The starting design is a nanobody modelled against a clan AA aspartic protease from Thermoprotei. All structures and binding effects described here come from computation, not from experiment.

Target: MAFHVGITFAEVEISGRRYRALVDTGFNGELVVSRRVAEEAGLRPFRTRERVLADGRVVKTGVAVAVVKINGEETEAFVEILDELPLDVLIGVYALERLGYVVDPRTGRLEKIGMYLI

Starting nanobody: QVQLVESGGGLVQAGGSLRLSCAASGRTFSIIAMGWFRQAPGKEREFVAAIYVVSSITYYADSVKGRFTISRDNAKNTVYLQMNSLKPEDTAVYYCAASNSIFRLTDPRYYNYWGQGTQVTVSS

Predicted structure:
């Protein structure tokens, strides 16, 4: 299987604007966006947080709260703004879990818990 | 389950070149980045290079910049390390590693999967 075939994405809408979010299963948080996306969505940070970049530098992210849609479902989420993000939107497992999603370990697809509960 | 298998190590004269390969197999859907680390006897495992799976963005340790090139072939689930202008201080076991995250790629503790390593020996 090629590297790109199984990578998990989610559809995210932030303040009415649609993005494709990379699912980062090693990120213990909710959402991270580039400065460009934050400006497009009008995000207003209220505090900061420290993160360690790919290259080991420690930076501060701005933290905002926004109403987001994740695969069509609305929630409030923490959104971190990271200037050095090399993509538009990254989503961590905490946001997906709050909406009842898991990553299927067999396929890499997002599965909604509860659609098949009996 | 992800398995990483390195190959291409060996003995080479200073100034020479080697190309390492790392083949990934299994359920690779969560792999976002691949990296190379090395460990000389009596030293800590150190970062060499990393690449994102979904882009061409790469990172290098200062000690190898300009001499080493990391690349990937997505059709083969394989990452390469081209090592040019080799020096005796490049002698080490080289490990391939894979990460589920875009963050902390220079820190070996944040990689989820590891190969068994391949020996590179550079003679003076």
């Amino acid at each position: 299987m090629a590297f790109h075939v199984g990578i998990t994405f989610a559809e995210v809408e932030i303040s009415g604007r649609r993005y494709r979010a990379l699912v980062d299963t090693g990120f213990n948080g909710e959402l991270v966006v580039s400065r460009r996306v934050a400006e497009e969505a009008g995000l207003r940070p209220f505090r900061t947080r420290e993160r360690v970049l790919a290259d080991g530098r420690v930076v501060k992210t701005g933290v905002a709260v926004a109403v987001v849609k994740i695969n069509g479902e609305e929630t409030e989420a923490f959104v971190e703004i990271l200037d050095e993000l090399p993509l538009d939107v990254l989503i961590g497992v905490y946001a997906l879990e709050r909406l009842g999603y898991v990553v299927d370990p067999r396929t890499g697809r997002l599965e909604k818990i509860g659609m098949y509960l009996i | 389950q992800v398995q990483l298998v390195e190959s291409g190590g060996g003995l080479v004269q200073a100034g020479g070149s080697l190309r390492l390969s790392c083949a990934a197999s299994g359920r690779t859907f969560s792999i976002i980045a691949m990296g190379w680390f090395r460990q000389a006897p009596g030293k800590e495992r150190e970062f060499v290079a990393a690449i994102y799976v979904v882009s061409s963005i790469t990172y290098y340790a200062d000690s190898v910049k300009g001499r080493f090139t990391i690349s990937r072939d997505n059709a083969k689930n394989t990452v390469y390390l081209q090592m040019n202008s080799l020096k005796p201080e490049d002698t080490a076991v080289y490990y391939c590693a894979a990460s589920n995250s875009i963050f902390r790629l220079t820190d070996p503790r944040y990689y989820n999967y590891w190969g068994q390593g391949t020996q590179v020996t550079v003679s003076s």

Residues are numbered sequentially along each chain, not by an antibody scheme. The binder's CDR3 runs from the target's Asp24 and Gly26 to its Val52–Asp55 stretch, making mostly backbone hydrogen bonds. CDR2 rests against the target's Ile7, Ala54, Asp55 and Pro86. CDR1 and nearby framework residues meet the target's N-terminal segment, and CDR1 also reaches its Leu22, Asp24 and the loop around Pro105. Each mutant is built on, and compared with, the best design so far, called the template.

## Positions 31 and 105

How would you characterise the binding outcome of Ile31→Met together with Leu105→Phe? Predicted binding is severely impaired. In the template, CDR1's Ile31 only grazes the target's Ile7, while CDR3's Leu105 lies against the target's Ala54 and shares a backbone hydrogen bond with it. The mutant cannot be placed on the target with confidence. A rigid aromatic ring may crowd Ala54, but either substitution could be responsible.

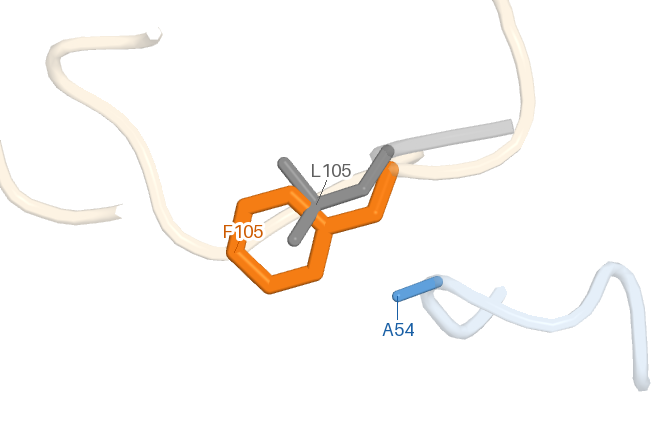
Leu105→Phe beside the target's Ala54, with the old side chain in gray, the new one in orange and the target in blue. Throughout, dashed lines are the polar contacts of just the one model drawn; some don't hold up in repeat predictions, and the text doesn't count them.

## Position 104

Arg104→Glu: keep or toss? Toss, as the computed binding is far worse. Arg104 in CDR3 leans on the target's Val52 and hydrogen-bonds to Leu53, backbone to backbone. With glutamate, no reliable pose emerges. The reversed charge may be unwelcome near the target's Asp55, though this is only an inference, since the arginine shows no salt bridge.

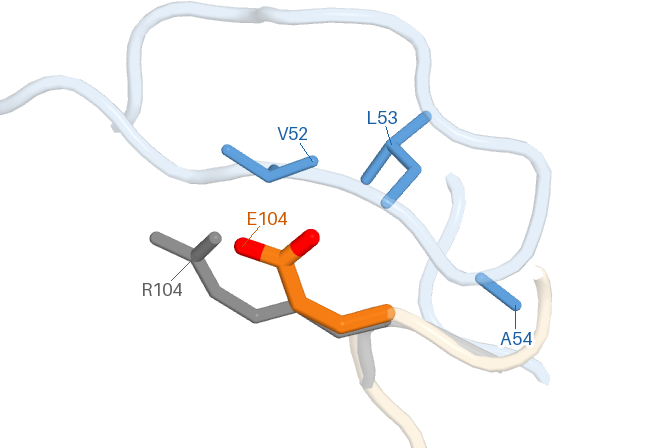
Arg104→Glu with the target's Val52, Leu53 and Ala54.

## Position 32

Is the Ile32→Pro mutant predicted to be the better binder? Yes, by a wide margin, and it becomes the template. Ile32 in CDR1 sits against the target's Leu22 and Asp24, whereas proline only brushes Ile7 and Leu22.

The larger changes lie elsewhere in the loop. The binder's Gly26 and Thr28 gain backbone hydrogen bonds with the target's His4, and its Ser25 settles against the target's Phe3. Meanwhile the binder's Arg27 lets go of the target's Pro105, and Phe29 leaves the target's Gly6 and Val103. Proline restricts backbone rotation, so it plausibly holds CDR1 in a shape that pairs with the target's N-terminal segment.

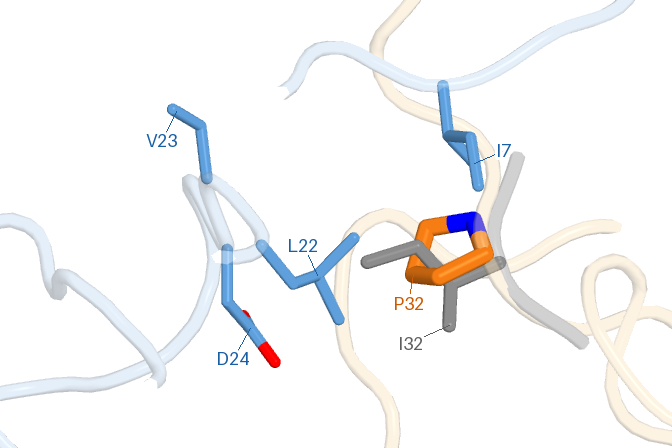
Ile32→Pro with the target's Ile7, Leu22, Val23 and Asp24.

## Position 105

Would Leu105→Pro bind less well than the template? Yes, it is expected to bind far less well. The binder's Leu105 meets the target's Ala54 through both packing and a backbone hydrogen bond, and the proline mutant has no dependable pose. Proline lacks an amide hydrogen and forces its own backbone geometry, either of which could upset the pairing here.

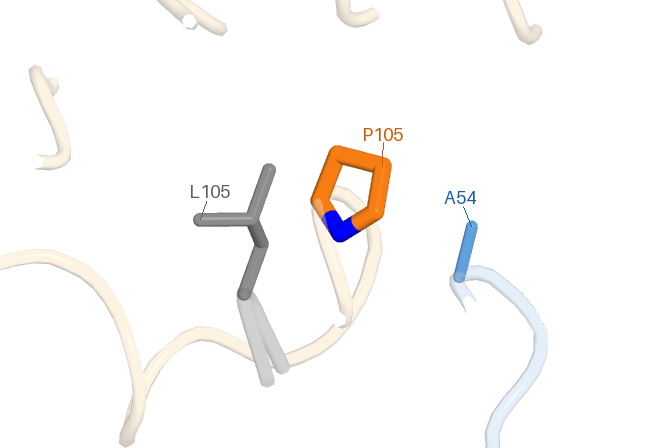
Leu105→Pro next to the target's Ala54.

## Position 101

What does Ser101→Arg do to binding? It sharply impairs the modelled binding. Ser101 in CDR3 hydrogen-bonds to the target's Asp24 and fits against its Gly26. Arginine might seem a natural partner for an aspartate, yet the mutant finds no convincing position on the target. The likely explanation is that a site suited to a small hydroxyl has no room for so long a side chain.

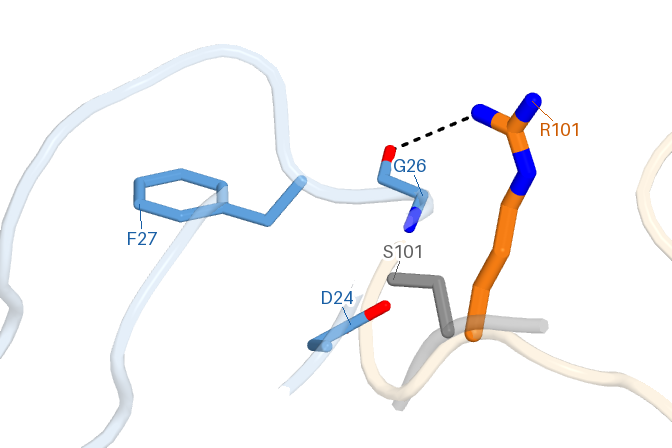
Ser101→Arg with the target's Asp24, Gly26 and Phe27.

## Position 59

How does binding fare with Tyr59→Val? The prediction is that it suffers greatly. Tyr59 in CDR2 covers the target's Ala54 and Asp55, while valine reaches only Asp55. The binder's Phe29 regains contact with the target's Gly6, evidently without compensating. The broad ring probably helps shelter the turn that CDR3 pairs with, a job for which valine is too short.

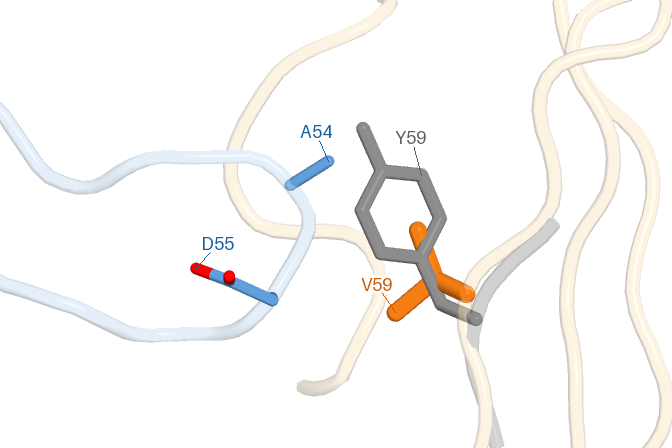
Tyr59→Val beside the target's Ala54 and Asp55.

## Position 101 again

Is Ser101→His one to keep or to toss? Toss it, because predicted binding falls steeply. The serine's contacts with the target's Asp24 and Gly26 give way to a complex too uncertain to interpret. Histidine can donate a hydrogen bond, but its ring is much larger than a hydroxyl, which again suggests a shortage of space.

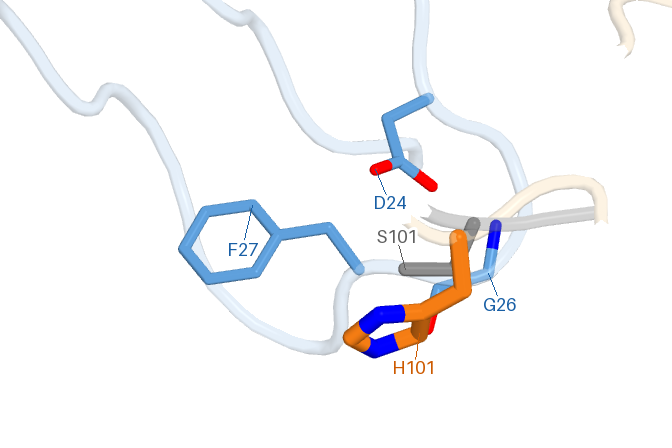
Ser101→His with the target's Asp24, Gly26 and Phe27.

## Positions 28 and 52

Is the mutant with Thr28→Asn and Tyr52→Met predicted to bind better? Yes, and both substitutions join Pro32 in the template. In CDR1, Asn28 keeps the threonine's backbone hydrogen bonds with the target's His4 and Gly6 but gives up its packing on Val5. In CDR2, Met52 stays against the target's Pro86 but loses the tyrosine's contact with Ala54. The binder's Ser30 newly touches the target's Thr25.

The loops may settle more comfortably, but the contacts do not clearly explain the gain, and neither substitution can be credited alone.

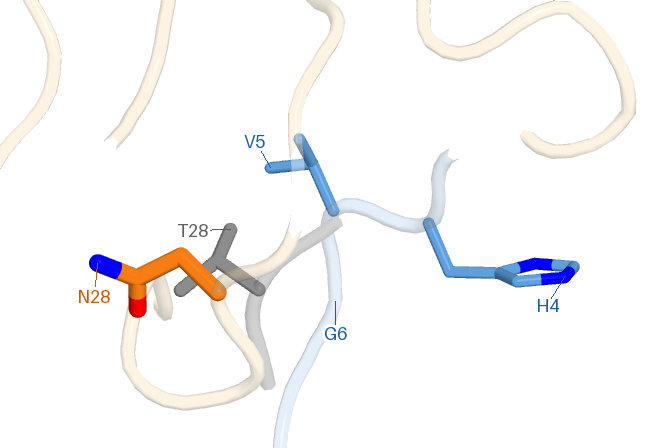
Thr28→Asn along the target's His4, Val5 and Gly6.

## Position 29

Would Phe29→Tyr weaken binding relative to the template? No, it is expected to bind about as well, so the template keeps phenylalanine. Both rings lie against the target's His4, Pro105, Thr107 and Gly108, and both residues hydrogen-bond to its Thr8 through their backbone. Tyrosine loses only the contact with the target's Gly6. Its added hydroxyl seems tolerated but finds no partner.

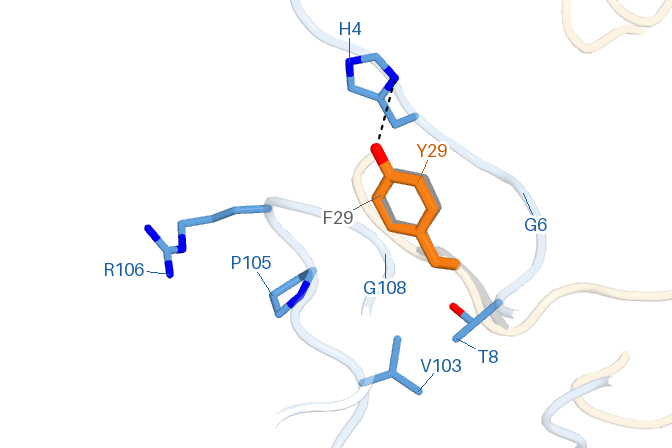
Phe29→Tyr among the target's His4, Gly6, Thr8, Val103, Pro105, Arg106 and Gly108.

## Back to position 101

What effect does Ser101→Phe have? It badly damages the computed binding. Phenylalanine cannot replace the serine's hydrogen bond to the target's Asp24, and it brings a large nonpolar ring to the spot beside Gly26. No trustworthy pose results. Positively charged, polar and hydrophobic replacements have now fared alike, and bulk is what they share.

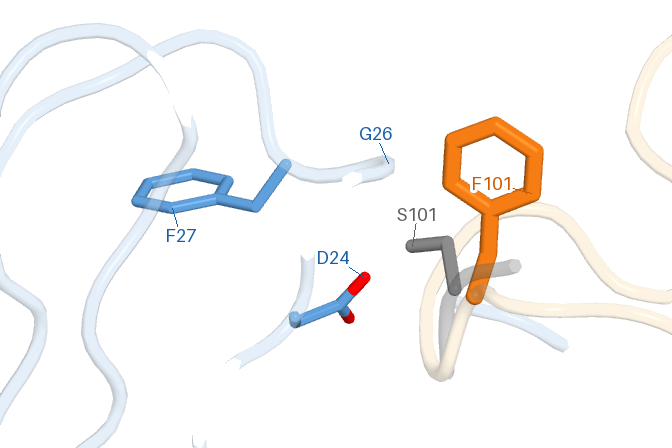
Ser101→Phe with the target's Asp24, Gly26 and Phe27.

## Positions 102 and 104

How would you describe binding after Ile102→Phe and Arg104→Gln? It is predicted to be much poorer. At CDR3 position 102, phenylalanine keeps the backbone hydrogen bond to the target's Asp24 and the packing on Leu90, and also reaches Leu85, Pro86 and Leu87. Gln104 preserves the arginine's contacts with the target's Val52 and Leu53. The binder's framework Asn77 even gains a hydrogen bond to the backbone of the target's Phe3.

These contacts do not account for the loss. Crowding at 102 and removal of the positive charge at 104 are both possible causes.

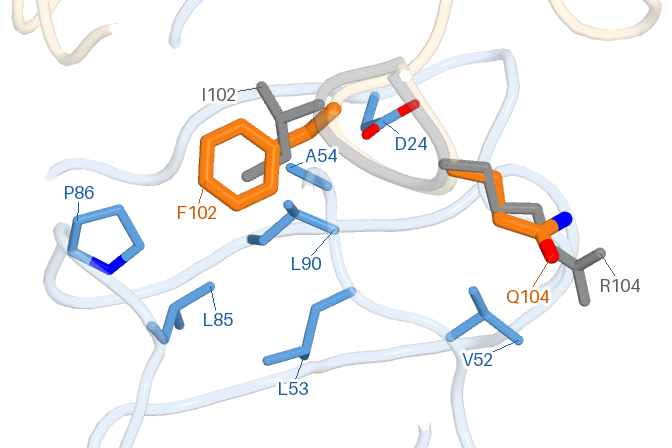
Ile102→Phe and Arg104→Gln with the target's Asp24, Val52, Leu53, Ala54, Leu85, Pro86 and Leu90.

## Positions 101 and 102

Ser101→Pro with Ile102→Thr: keep or toss? Toss, since modelled binding is far weaker. In the template, both binder residues hydrogen-bond to the target's Asp24, and Ile102 also rests on its Leu90. The mutant's placement is unresolved. Proline removes the hydroxyl and constrains the loop, while threonine puts a polar group beside a leucine, so either could be at fault.

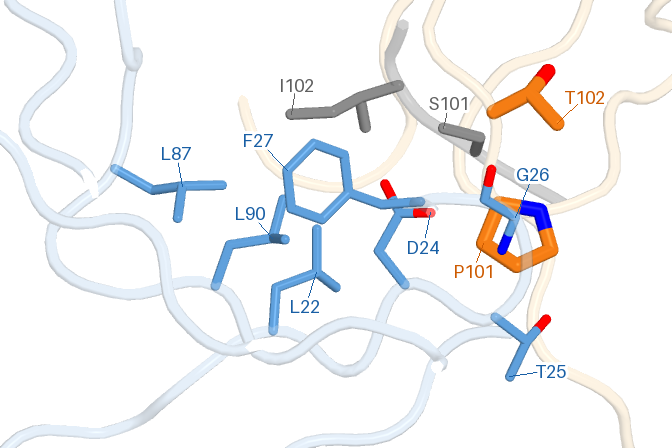
Ser101→Pro and Ile102→Thr laid onto the template's pose, near the target's Leu22, Asp24, Gly26, Phe27 and Leu90.

## Positions 102 and 103

Does the prediction favor Ile102→Phe with Phe103→Gly over the template? No, the pair is predicted to be far worse. The binder's Ile102 and Phe103 together cover a hydrophobic patch, with both touching the target's Leu90 and Phe103 extending to its Phe27 and Leu82. The mutant does not settle into a credible pose. Glycine presumably leaves much of that patch bare and loosens the loop, although the larger residue at 102 may contribute too.

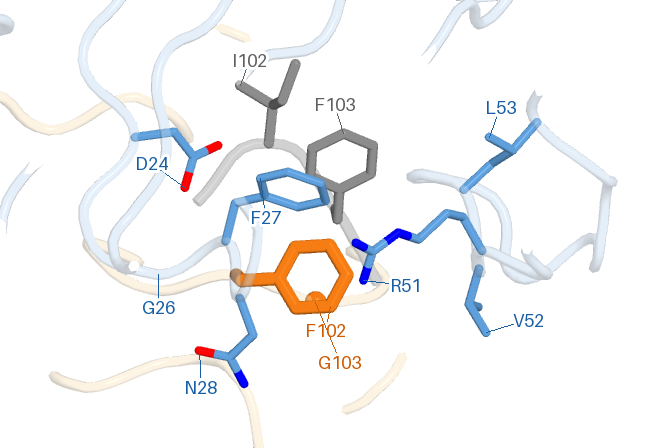
Ile102→Phe and Phe103→Gly laid onto the template's pose, near the target's Asp24, Gly26, Phe27, Val52 and Leu53.

## Position 109

Would Arg109→Ser bind the target less well? No, its computed binding is about the same, and the template is unchanged. This position belongs to CDR3, but neither arginine nor serine makes lasting contact with the target, which probably explains why size and charge matter so little.

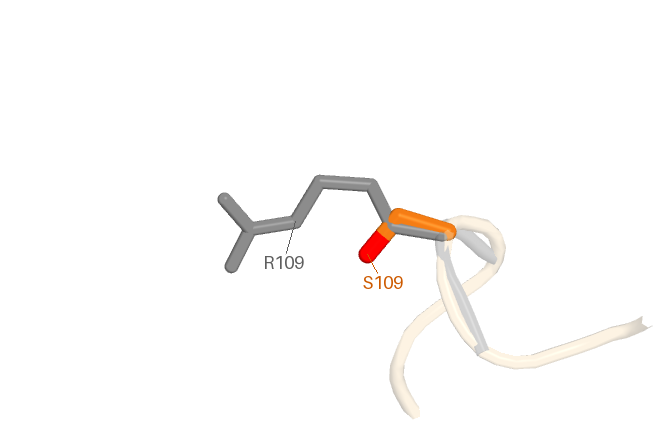
Arg109→Ser, with no target residue close enough to be drawn.

## Positions 100 and 102

What do Asn100→Ser and Ile102→Met do to binding? Together they greatly impair it in the prediction. In CDR3, Ser100 retains the asparagine's backbone hydrogen bond with the target's Gly26. Met102 holds on to the target's Asp24 and Leu90 and adds Leu85 and Pro86, so once more a wider reach accompanies a worse result. The contacts leave the cause open. Branched isoleucine may fit more snugly than flexible methionine, or asparagine may help shape the loop.

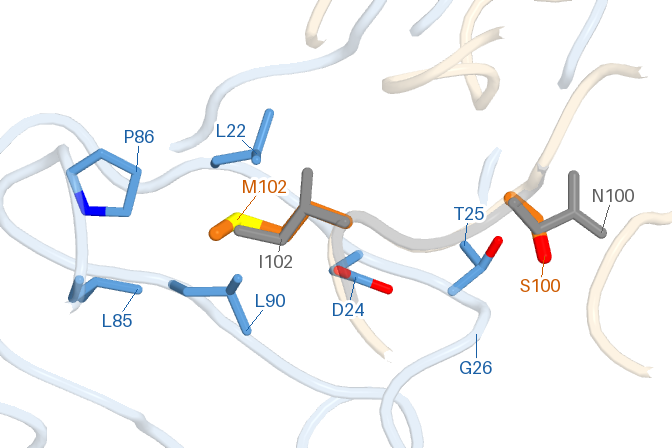
Asn100→Ser and Ile102→Met with the target's Leu22, Asp24, Thr25, Gly26, Leu85, Pro86 and Leu90.

## The resulting design

The best design carries Thr28→Asn, Ile32→Pro and Tyr52→Met. It is predicted to bind far better than the starting nanobody, and its interface is modelled with confidence.

Final nanobody: QVQLVESGGGLVQAGGSLRLSCAASGRNFSIPAMGWFRQAPGKEREFVAAIMVVSSITYYADSVKGRFTISRDNAKNTVYLQMNSLKPEDTAVYYCAASNSIFRLTDPRYYNYWGQGTQVTVSS

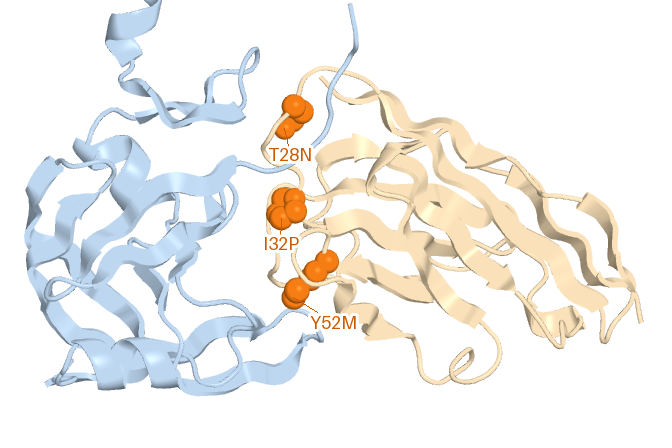
The whole final complex, with the target in pale blue, the binder in pale orange and the side chains that differ from the start as orange spheres.

## What this target wants

The predictions favor backbone pairing in two regions. CDR1 residues 26 and 28–31 run along the target's His4, Gly6 and Thr8, apparently helped by proline at binder position 32. An aromatic ring at 29, either phenylalanine or tyrosine, lies against the target's Pro105 loop. CDR3 residues 100–106 bond to the target's Asp24, Gly26, Leu53 and Ala54.

In CDR3, the predictions favor the original side chains: a small serine at 101 for the target's Asp24, isoleucine at 102 and phenylalanine at 103 for the hydrophobic patch around its Leu90, arginine at 104 and leucine at 105. The evidence for 102 and 103 comes only from combined substitutions. In CDR2, they favor tyrosine at 59 over the target's Ala54 and Asp55, and methionine at 52 against its Pro86 when accompanied by Asn28.

They argue against bulk at binder position 101, glutamate at 104, proline at 105 and a short side chain such as valine at 59. Extra contacts alone are a poor guide, since the modelled gains here come with fewer contacts at the substituted residues themselves.